Interviewer: A tyrosine on a loop of the arginine repressor, our target, stands beside a set of largely nonpolar strands. A 71-residue minibinder is modelled against this site.

The target sequence is: MSQDAALDGHILNIVQTEKIAEQIDLQNSLKVRGYTIPQATLSRRLKKLKIAKIGGTYQVVDYNVPNLPLVLNLQVSDYGLIVLHTHPGNANSLAFFIDRKFVSFSFQPIQNSGILGTIAGDDTVLLIVKSKEQLKHVIQLLYDEFPYLKK

The starting binder is: SMSPEERREYRERQRAKQEADAELVAEGYRNFGGKYTEEDFEAIARAIAPPDEEEEFLRRLREIAEEIRRQ

The two are predicted to dock like this:
């Protein structure tokens, strides 16, 4: 593996497993992994890797935004199951995104999201909510993330 | 094509995933007072199980629900 590929792999791993608010935090995490690099170098790598700051943290983004799994609709059962429908084959990507951002089992999750976990089929993602008291909060988080679902 | 060992490992990973999903469903069911409907269980089974295993997984979900209700 080339030195650039190894560095890029660590950058991708860090931003996908840690909440990175500032480039200095990313530099520090890289230093722990044995990489000391100038900020200008890091900035160029982030641009190459399509990593941008979204909602206060650095994330891998697809600048062809239509490639994110489109959530076709959101349904909520009477007892708190949340059902997200996707085009066939997109459920795993959507579940991965939700796991990394909101699920407490994920590395450095958002505290008190209310999402216990996700289950992905082929065109369906189920969200298990931690409690009935948190259901409205979870639904609001989903509308904030996928504003096109608001009618 | 997969070797017999690779096929065994694949099946073990799929079974492990189904068990993890069932445990997550059990936690959600418990946290909502054991009140998921039959429609909810059918949606869960359709989402997680392969088509030829949906009915078996649905039976497992019903068994989990019954066990939780006895607690």
């Amino acid at each position: 593996m080339s030195q650039d590929a190894a560095l890029d792999g660590h950058i991708l791993n860090i931003v996908q497993t840690e909440k990175i608010a500032e480039q200095i935090d990313l530099q520090n995490s890289l230093k722990v992994r044995g990489y000391t690099i100038p900020q200008a170098t890091l900035s160029r790598r982030l641009k190459k890797l399509k990593i941008a700051k979204i909602g206060g943290t650095y994330q891998v983004v697809d600048y062809n935004v239509p490639n994110l799994p489109l959530v076709l609709n959101l349904q909520v059962s009477d007892y708190g199951l949340i059902v997200l429908h996707t085009h066939p084959g997109n459920a795993n990507s959507l579940a991965f995104f939700i796991d990394r951002k909101f699920v407490s089992f994920s590395f450095q999750p958002i505290q008190n999201s209310g999402i216990l976990g996700t289950i992905a089929g082929d065109d369906t993602v189920l969200l298990i909510v931690k409690s009935k008291e948190q259901l409205k909060h979870v639904i609001q988080l989903l509308y904030d993330e996928f504003p096109y679902l608001k009618k | 094509s997969m070797s017999p060992e690779e096929r065994r490992e694949y099946r073990e990973r799929q079974r492990a995933k189904q068990e993890a999903d069932a445990e997550l469903v059990a936690e959600g069911y418990r946290n909502f007072g054991g009140k998921y409907t039959e429609e909810d269980f059918e949606a869960i089974a359709r989402a997680i199980a392969p088509p030829d295993e949906e009915e078996e997984f649905l039976r497992r979900l019903r068994e989990i629900a019954e066990e939780i209700r006895r607690q």

How do they meet?

Designer: That tyrosine, Tyr79, meets the loop after the binder's first helix. The first helix crosses the target's strand from Leu116 to Ile119, and the second covers the target's Leu81 and Leu126. All structures and outcomes here come from computation, not experiment.

Interviewer: Each trial modifies the incumbent, the best design so far. The first pairs L24S with E27F in the first helix. Binder Leu24 lies across target residues Leu116 to Ile119 and Ile128, while binder Glu27 rests on Leu116. Is this variant worse at binding?

Designer: Yes, it is predicted to be far worse, with no reliable placement on the target. Serine probably leaves a nonpolar patch uncovered, but either swap could be responsible.

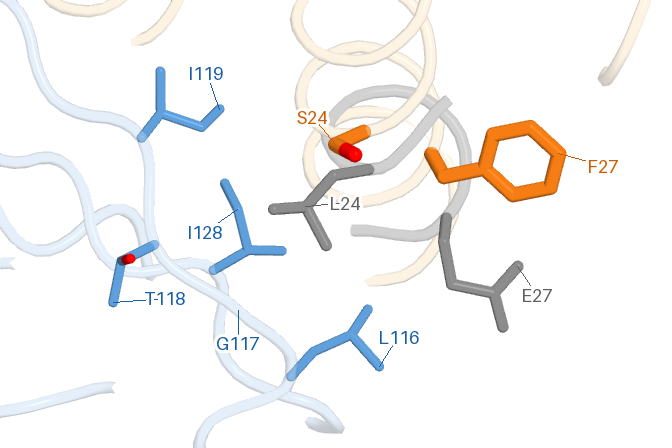
L24S and E27F are overlaid on the earlier pose beside target Leu116 to Ile119 and Ile128, with old side chains gray, new ones orange and target residues blue. These views use one predicted model apiece and draw its polar contacts as dashes; the description keeps to bonds found in a majority of the models.

Interviewer: Binder Asp21, in the first helix, touches target Ile119, and Lys35, in the binder's loop, touches target Tyr79. Do D21I and K35I undermine what the incumbent does well?

Designer: Yes, predicted binding falls sharply. The binder's position becomes uncertain, so there are no contacts to explain the loss or divide the blame.

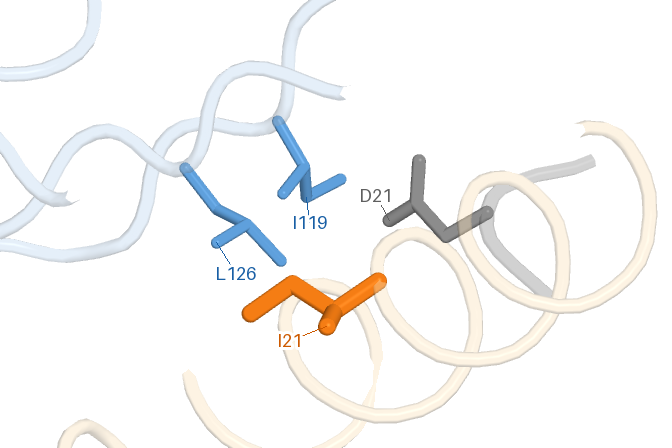
D21I is shown with target Ile119 and Leu126.

Interviewer: E27P replaces only the glutamate resting on target Leu116. Can this variant out-bind the incumbent?

Designer: No, it is predicted to fall far short, and it finds no convincing pose. Proline lacks the backbone hydrogen that a helix uses for bonding, so it likely distorts the first helix.

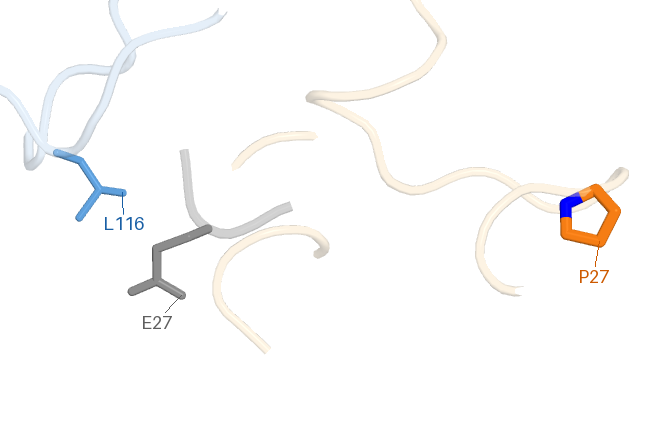
E27P is overlaid on the earlier pose beside target Leu116.

Interviewer: Tyr36, in the binder's loop, only grazes target Tyr79 and Ile128. Assess whether Y36F damages binding.

Designer: It does; predicted binding suffers. The phenylalanine settles against Tyr79, but binder Ala47 loses its backbone hydrogen bond to target Gly121. Removing the hydroxyl may shift how the loop and second helix sit.

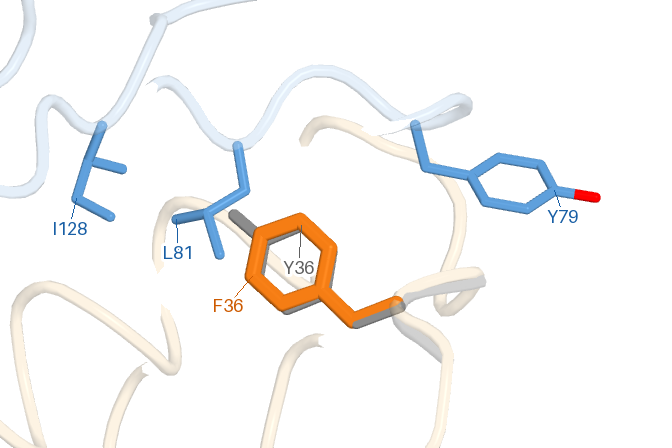
Y36F is shown with target Tyr79, Leu81 and Ile128.

Interviewer: L24Q changes only the leucine covering target Leu116 to Ile119 and Ile128. Does it hurt or help?

Designer: It hurts predicted binding, and no dependable pose emerges. Glutamine has comparable bulk but a polar tip, which suggests that this patch needs a nonpolar partner.

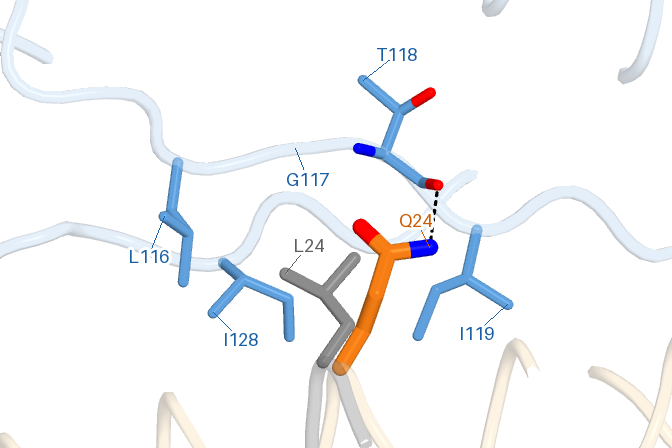
L24Q is shown with target Leu116 to Ile119 and Ile128.

Interviewer: Phe32, late in the binder's first helix, touches target Tyr79, Gly80, Val129, Ser131 and Lys132. Is F32M predicted to strengthen or weaken binding?

Designer: It is predicted to strengthen it, and F32M joins the incumbent. Methionine keeps only Ser131 and Lys132, so the extent of contact doesn't explain the gain. Perhaps a flexible, unbranched chain fits here more easily than a rigid ring.

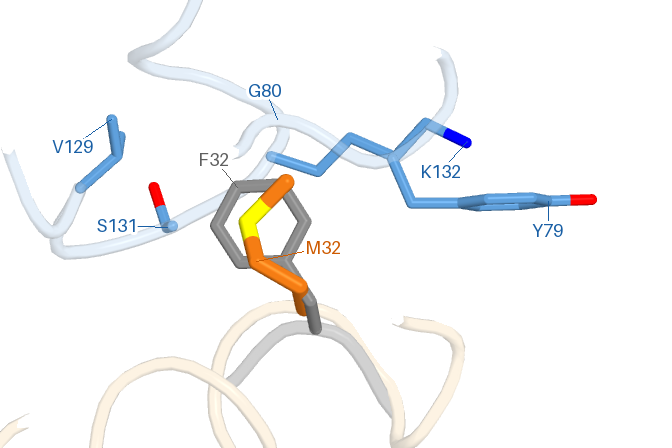
F32M is shown with target Tyr79, Gly80, Val129, Ser131 and Lys132.

Interviewer: K35L replaces the loop lysine lying against target Tyr79. Is this variant worse at binding than the incumbent?

Designer: No, it is predicted to be about equivalent, so lysine stays. Leucine also lies against Tyr79. The ring probably meets the hydrocarbon part of either side chain, with the charge adding little.

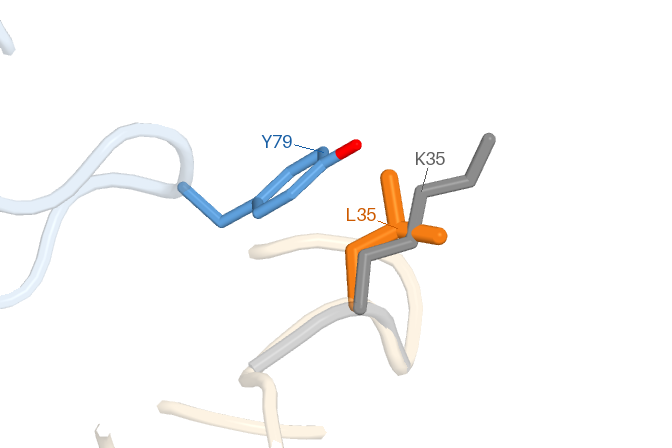
K35L is shown with target Tyr79.

Interviewer: Ile44, in the binder's second helix, sits on target Leu81 and Leu126. Does I44W undermine that fit?

Designer: Yes, it severely undermines predicted binding, and the binder can't be placed with confidence. A large aromatic ring is probably too much for the space between helix and strands.

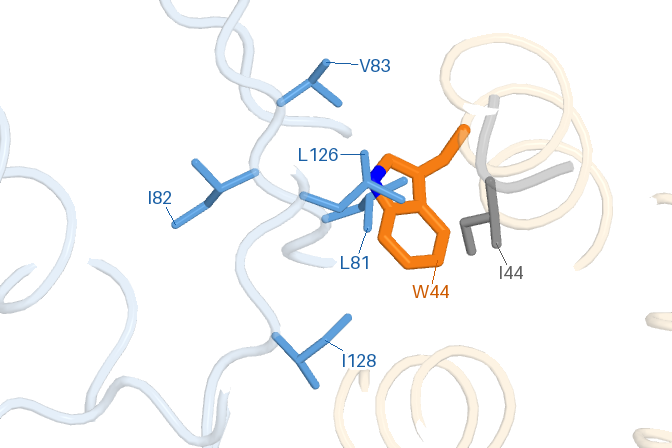
I44W is overlaid on the earlier pose beside target Leu81, Ile82, Val83, Leu126 and Ile128.

Interviewer: Binder Thr37, in the loop, touches target Tyr79, and binder Ala43, in the second helix, just brushes target Leu81. Can a variant with T37S and A43L out-bind the incumbent?

Designer: Yes, it is predicted to, and both swaps carry forward. Serine keeps the Tyr79 contact, while leucine lightly reaches target Val83 and Leu126. A smaller loop residue or a longer nonpolar reach could help, but this trial can't separate them.

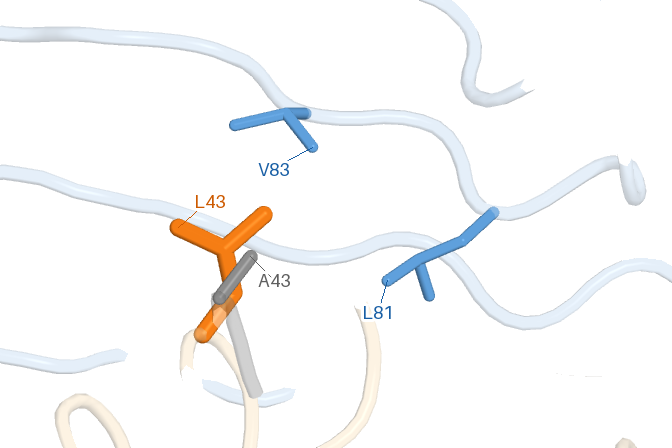
A43L is shown with target Leu81 and Val83.

Interviewer: Phe57, in the binder's third helix, has no lasting contact with the target. Assess whether F57W damages binding.

Designer: It doesn't; predicted binding improves, and the swap is kept. Tryptophan makes no consistent contact either, and binder Ile48 loses its packing against target Ile119. The contacts don't explain the gain, though a change in how the binder's helices pack together is possible.

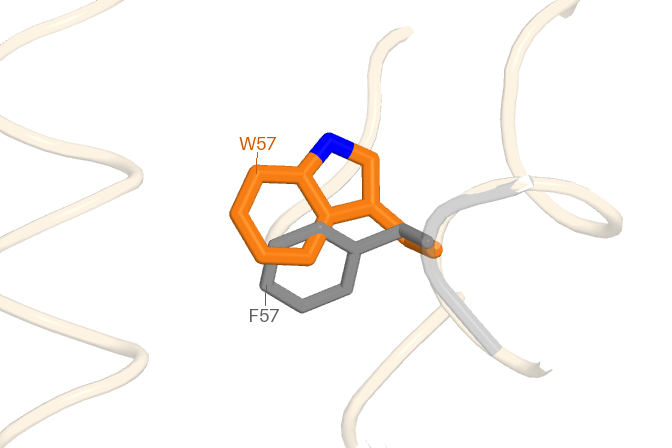
F57W is shown with no target residue near enough to draw.

Interviewer: Binder Lys35 and Ser37 both lean on target Tyr79. Say whether K35W with S37I hurts or helps.

Designer: It hurts predicted binding badly. Both new residues touch Tyr79, the tryptophan also reaches target Lys132, and binder Leu43 now meets target Leu81. Despite the added contact, either bulkier side chain may force the loop into a poorer arrangement.

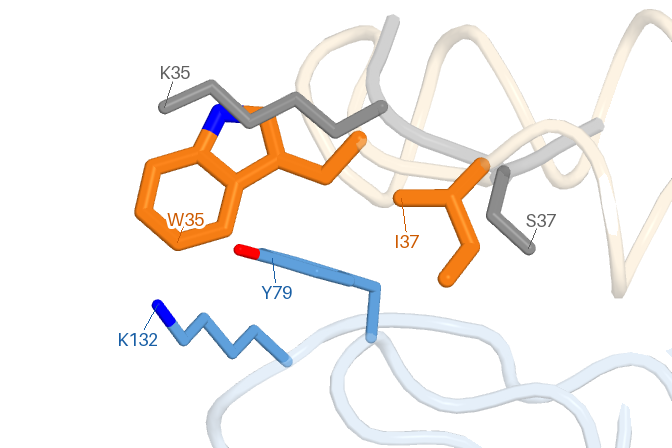
K35W and S37I are shown with target Tyr79 and Lys132.

Interviewer: K35R exchanges the lysine on target Tyr79 for another positive residue. Should that strengthen or weaken binding?

Designer: Neither; predicted binding stays about the same, and the incumbent keeps lysine. Arginine also rests on Tyr79, presumably offering the ring a similar hydrocarbon stem.

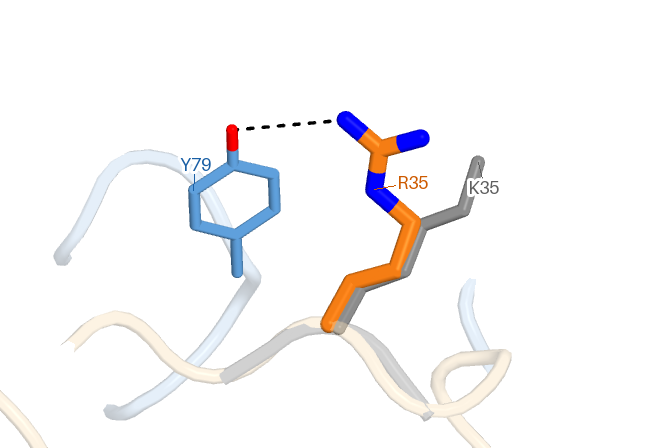
K35R is shown with target Tyr79.

Interviewer: Binder Met32 contacts target Ser131 and Lys132. Is the M32I variant worse at binding?

Designer: Yes, it is predicted to be worse. Isoleucine trades those partners for target Tyr79, while binder Leu43 gains contact with target Leu81. Phenylalanine reaches Ser131 and Lys132 yet also trails methionine, so a slender, adaptable shape may matter as well as reach.

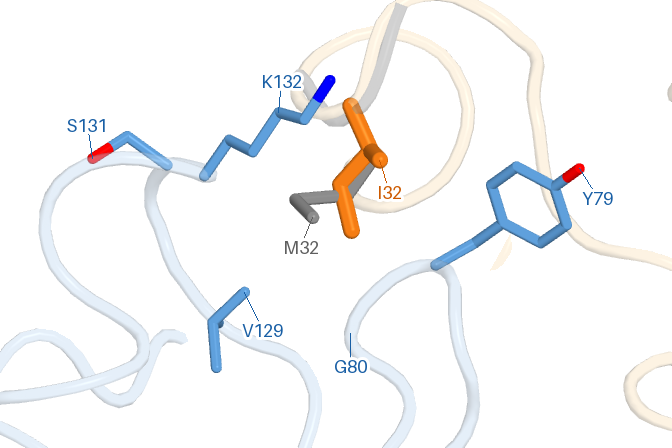
M32I is shown with target Tyr79, Gly80, Val129, Ser131 and Lys132.

Interviewer: Binder Glu27 still rests on target Leu116. Does E27N undermine what the incumbent does well?

Designer: Yes, it undermines predicted binding. Asparagine only skims Leu116, so it may be too short. It also drops the negative charge and is less at home in a helix, and either could contribute.

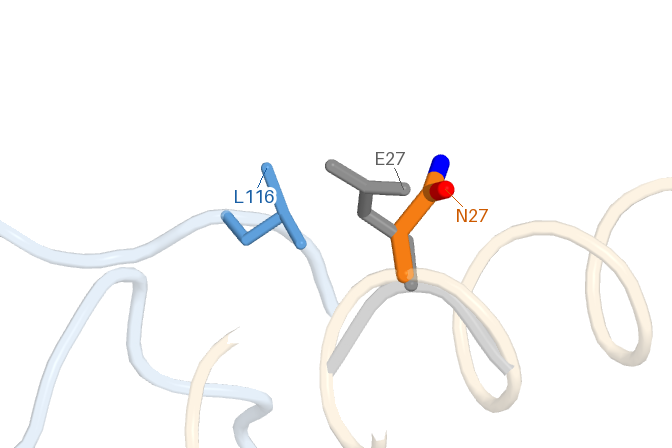
E27N is shown with target Leu116.

Interviewer: S37P replaces the loop serine touching target Tyr79. Can this variant out-bind the incumbent?

Designer: No, its predicted binding falls short. Proline still touches Tyr79, so the contacts offer no explanation. Its ring may restrict the backbone in a way that suits this loop poorly.

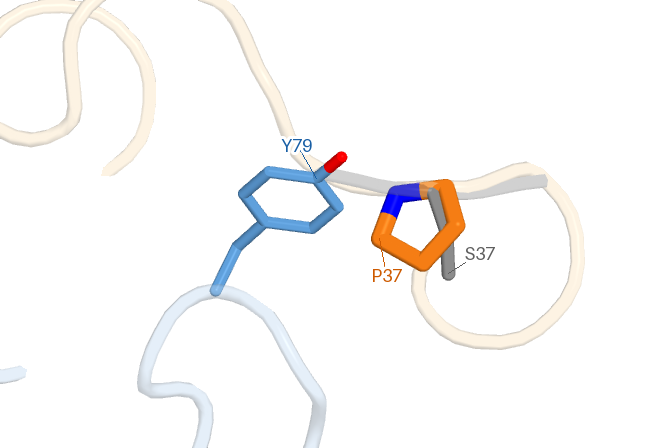
S37P is shown with target Tyr79.

Interviewer: Binder Lys35 meets target Tyr79, and binder Ile44 meets target Leu81 and Leu126. Assess whether K35Y with I44Y damages binding.

Designer: It does; predicted binding suffers greatly. Both tyrosines keep the old partners, and binder Tyr44 adds target Ile119 and Ile128. Given I44W, I suspect crowding at position 44, though neither swap is tested alone.

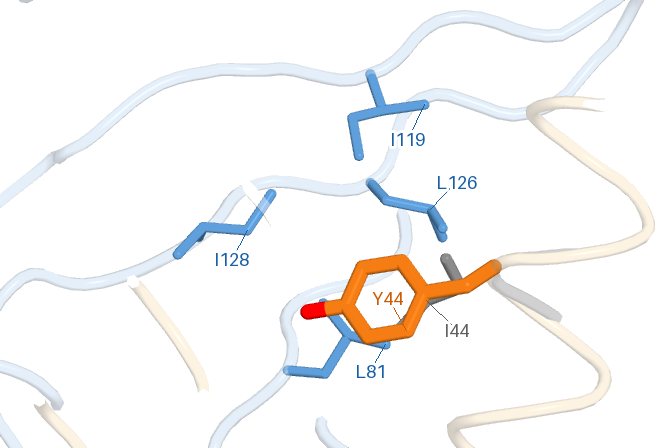
I44Y is shown with target Leu81, Ile119, Leu126 and Ile128.

Interviewer: Which design is best overall?

Designer: The incumbent carrying F32M, T37S, A43L and F57W. It is predicted to bind far better than the start, and its interface is modelled with confidence.

Its sequence is: SMSPEERREYRERQRAKQEADAELVAEGYRNMGGKYSEEDFELIARAIAPPDEEEEWLRRLREIAEEIRRQ

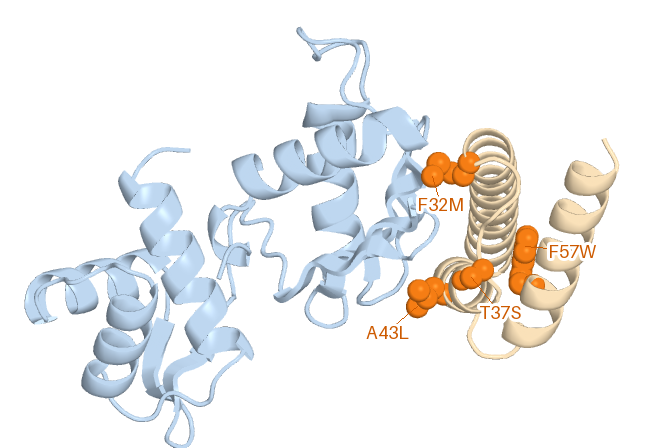
The final complex is shown with the target pale blue, the binder pale orange and the side chains that differ from the start as orange spheres.

Interviewer: What does this target want from a binder?

Designer: The predictions favor medium-sized aliphatic side chains over its strands: binder Leu24 on target Leu116 to Ile119 and Ile128, and binder Ile44 on target Leu81 and Leu126. Alongside, they favor a long, helix-friendly Glu27 against target Leu116 and a flexible Met32 against target Ser131 and Lys132.

Binder Asn31 hydrogen-bonds to the backbone of target Lys130, and binder Asp40 to target Ser77, though no trial tests either. Binder Asp21 and Ala47 add packing on target Ile119 and Leu126 respectively.

Around target Tyr79, the favored binder loop keeps Tyr36 and accepts lysine, leucine or arginine at 35. The binder's small Ser37 and its Leu43 are favored as a pair, and its Trp57 helps without steady target contact. The predictions argue against a polar residue at 24, large rings at 44, proline at 27 or 37, and enlarging 35 and 37 together, even when that extra bulk touches more of the target.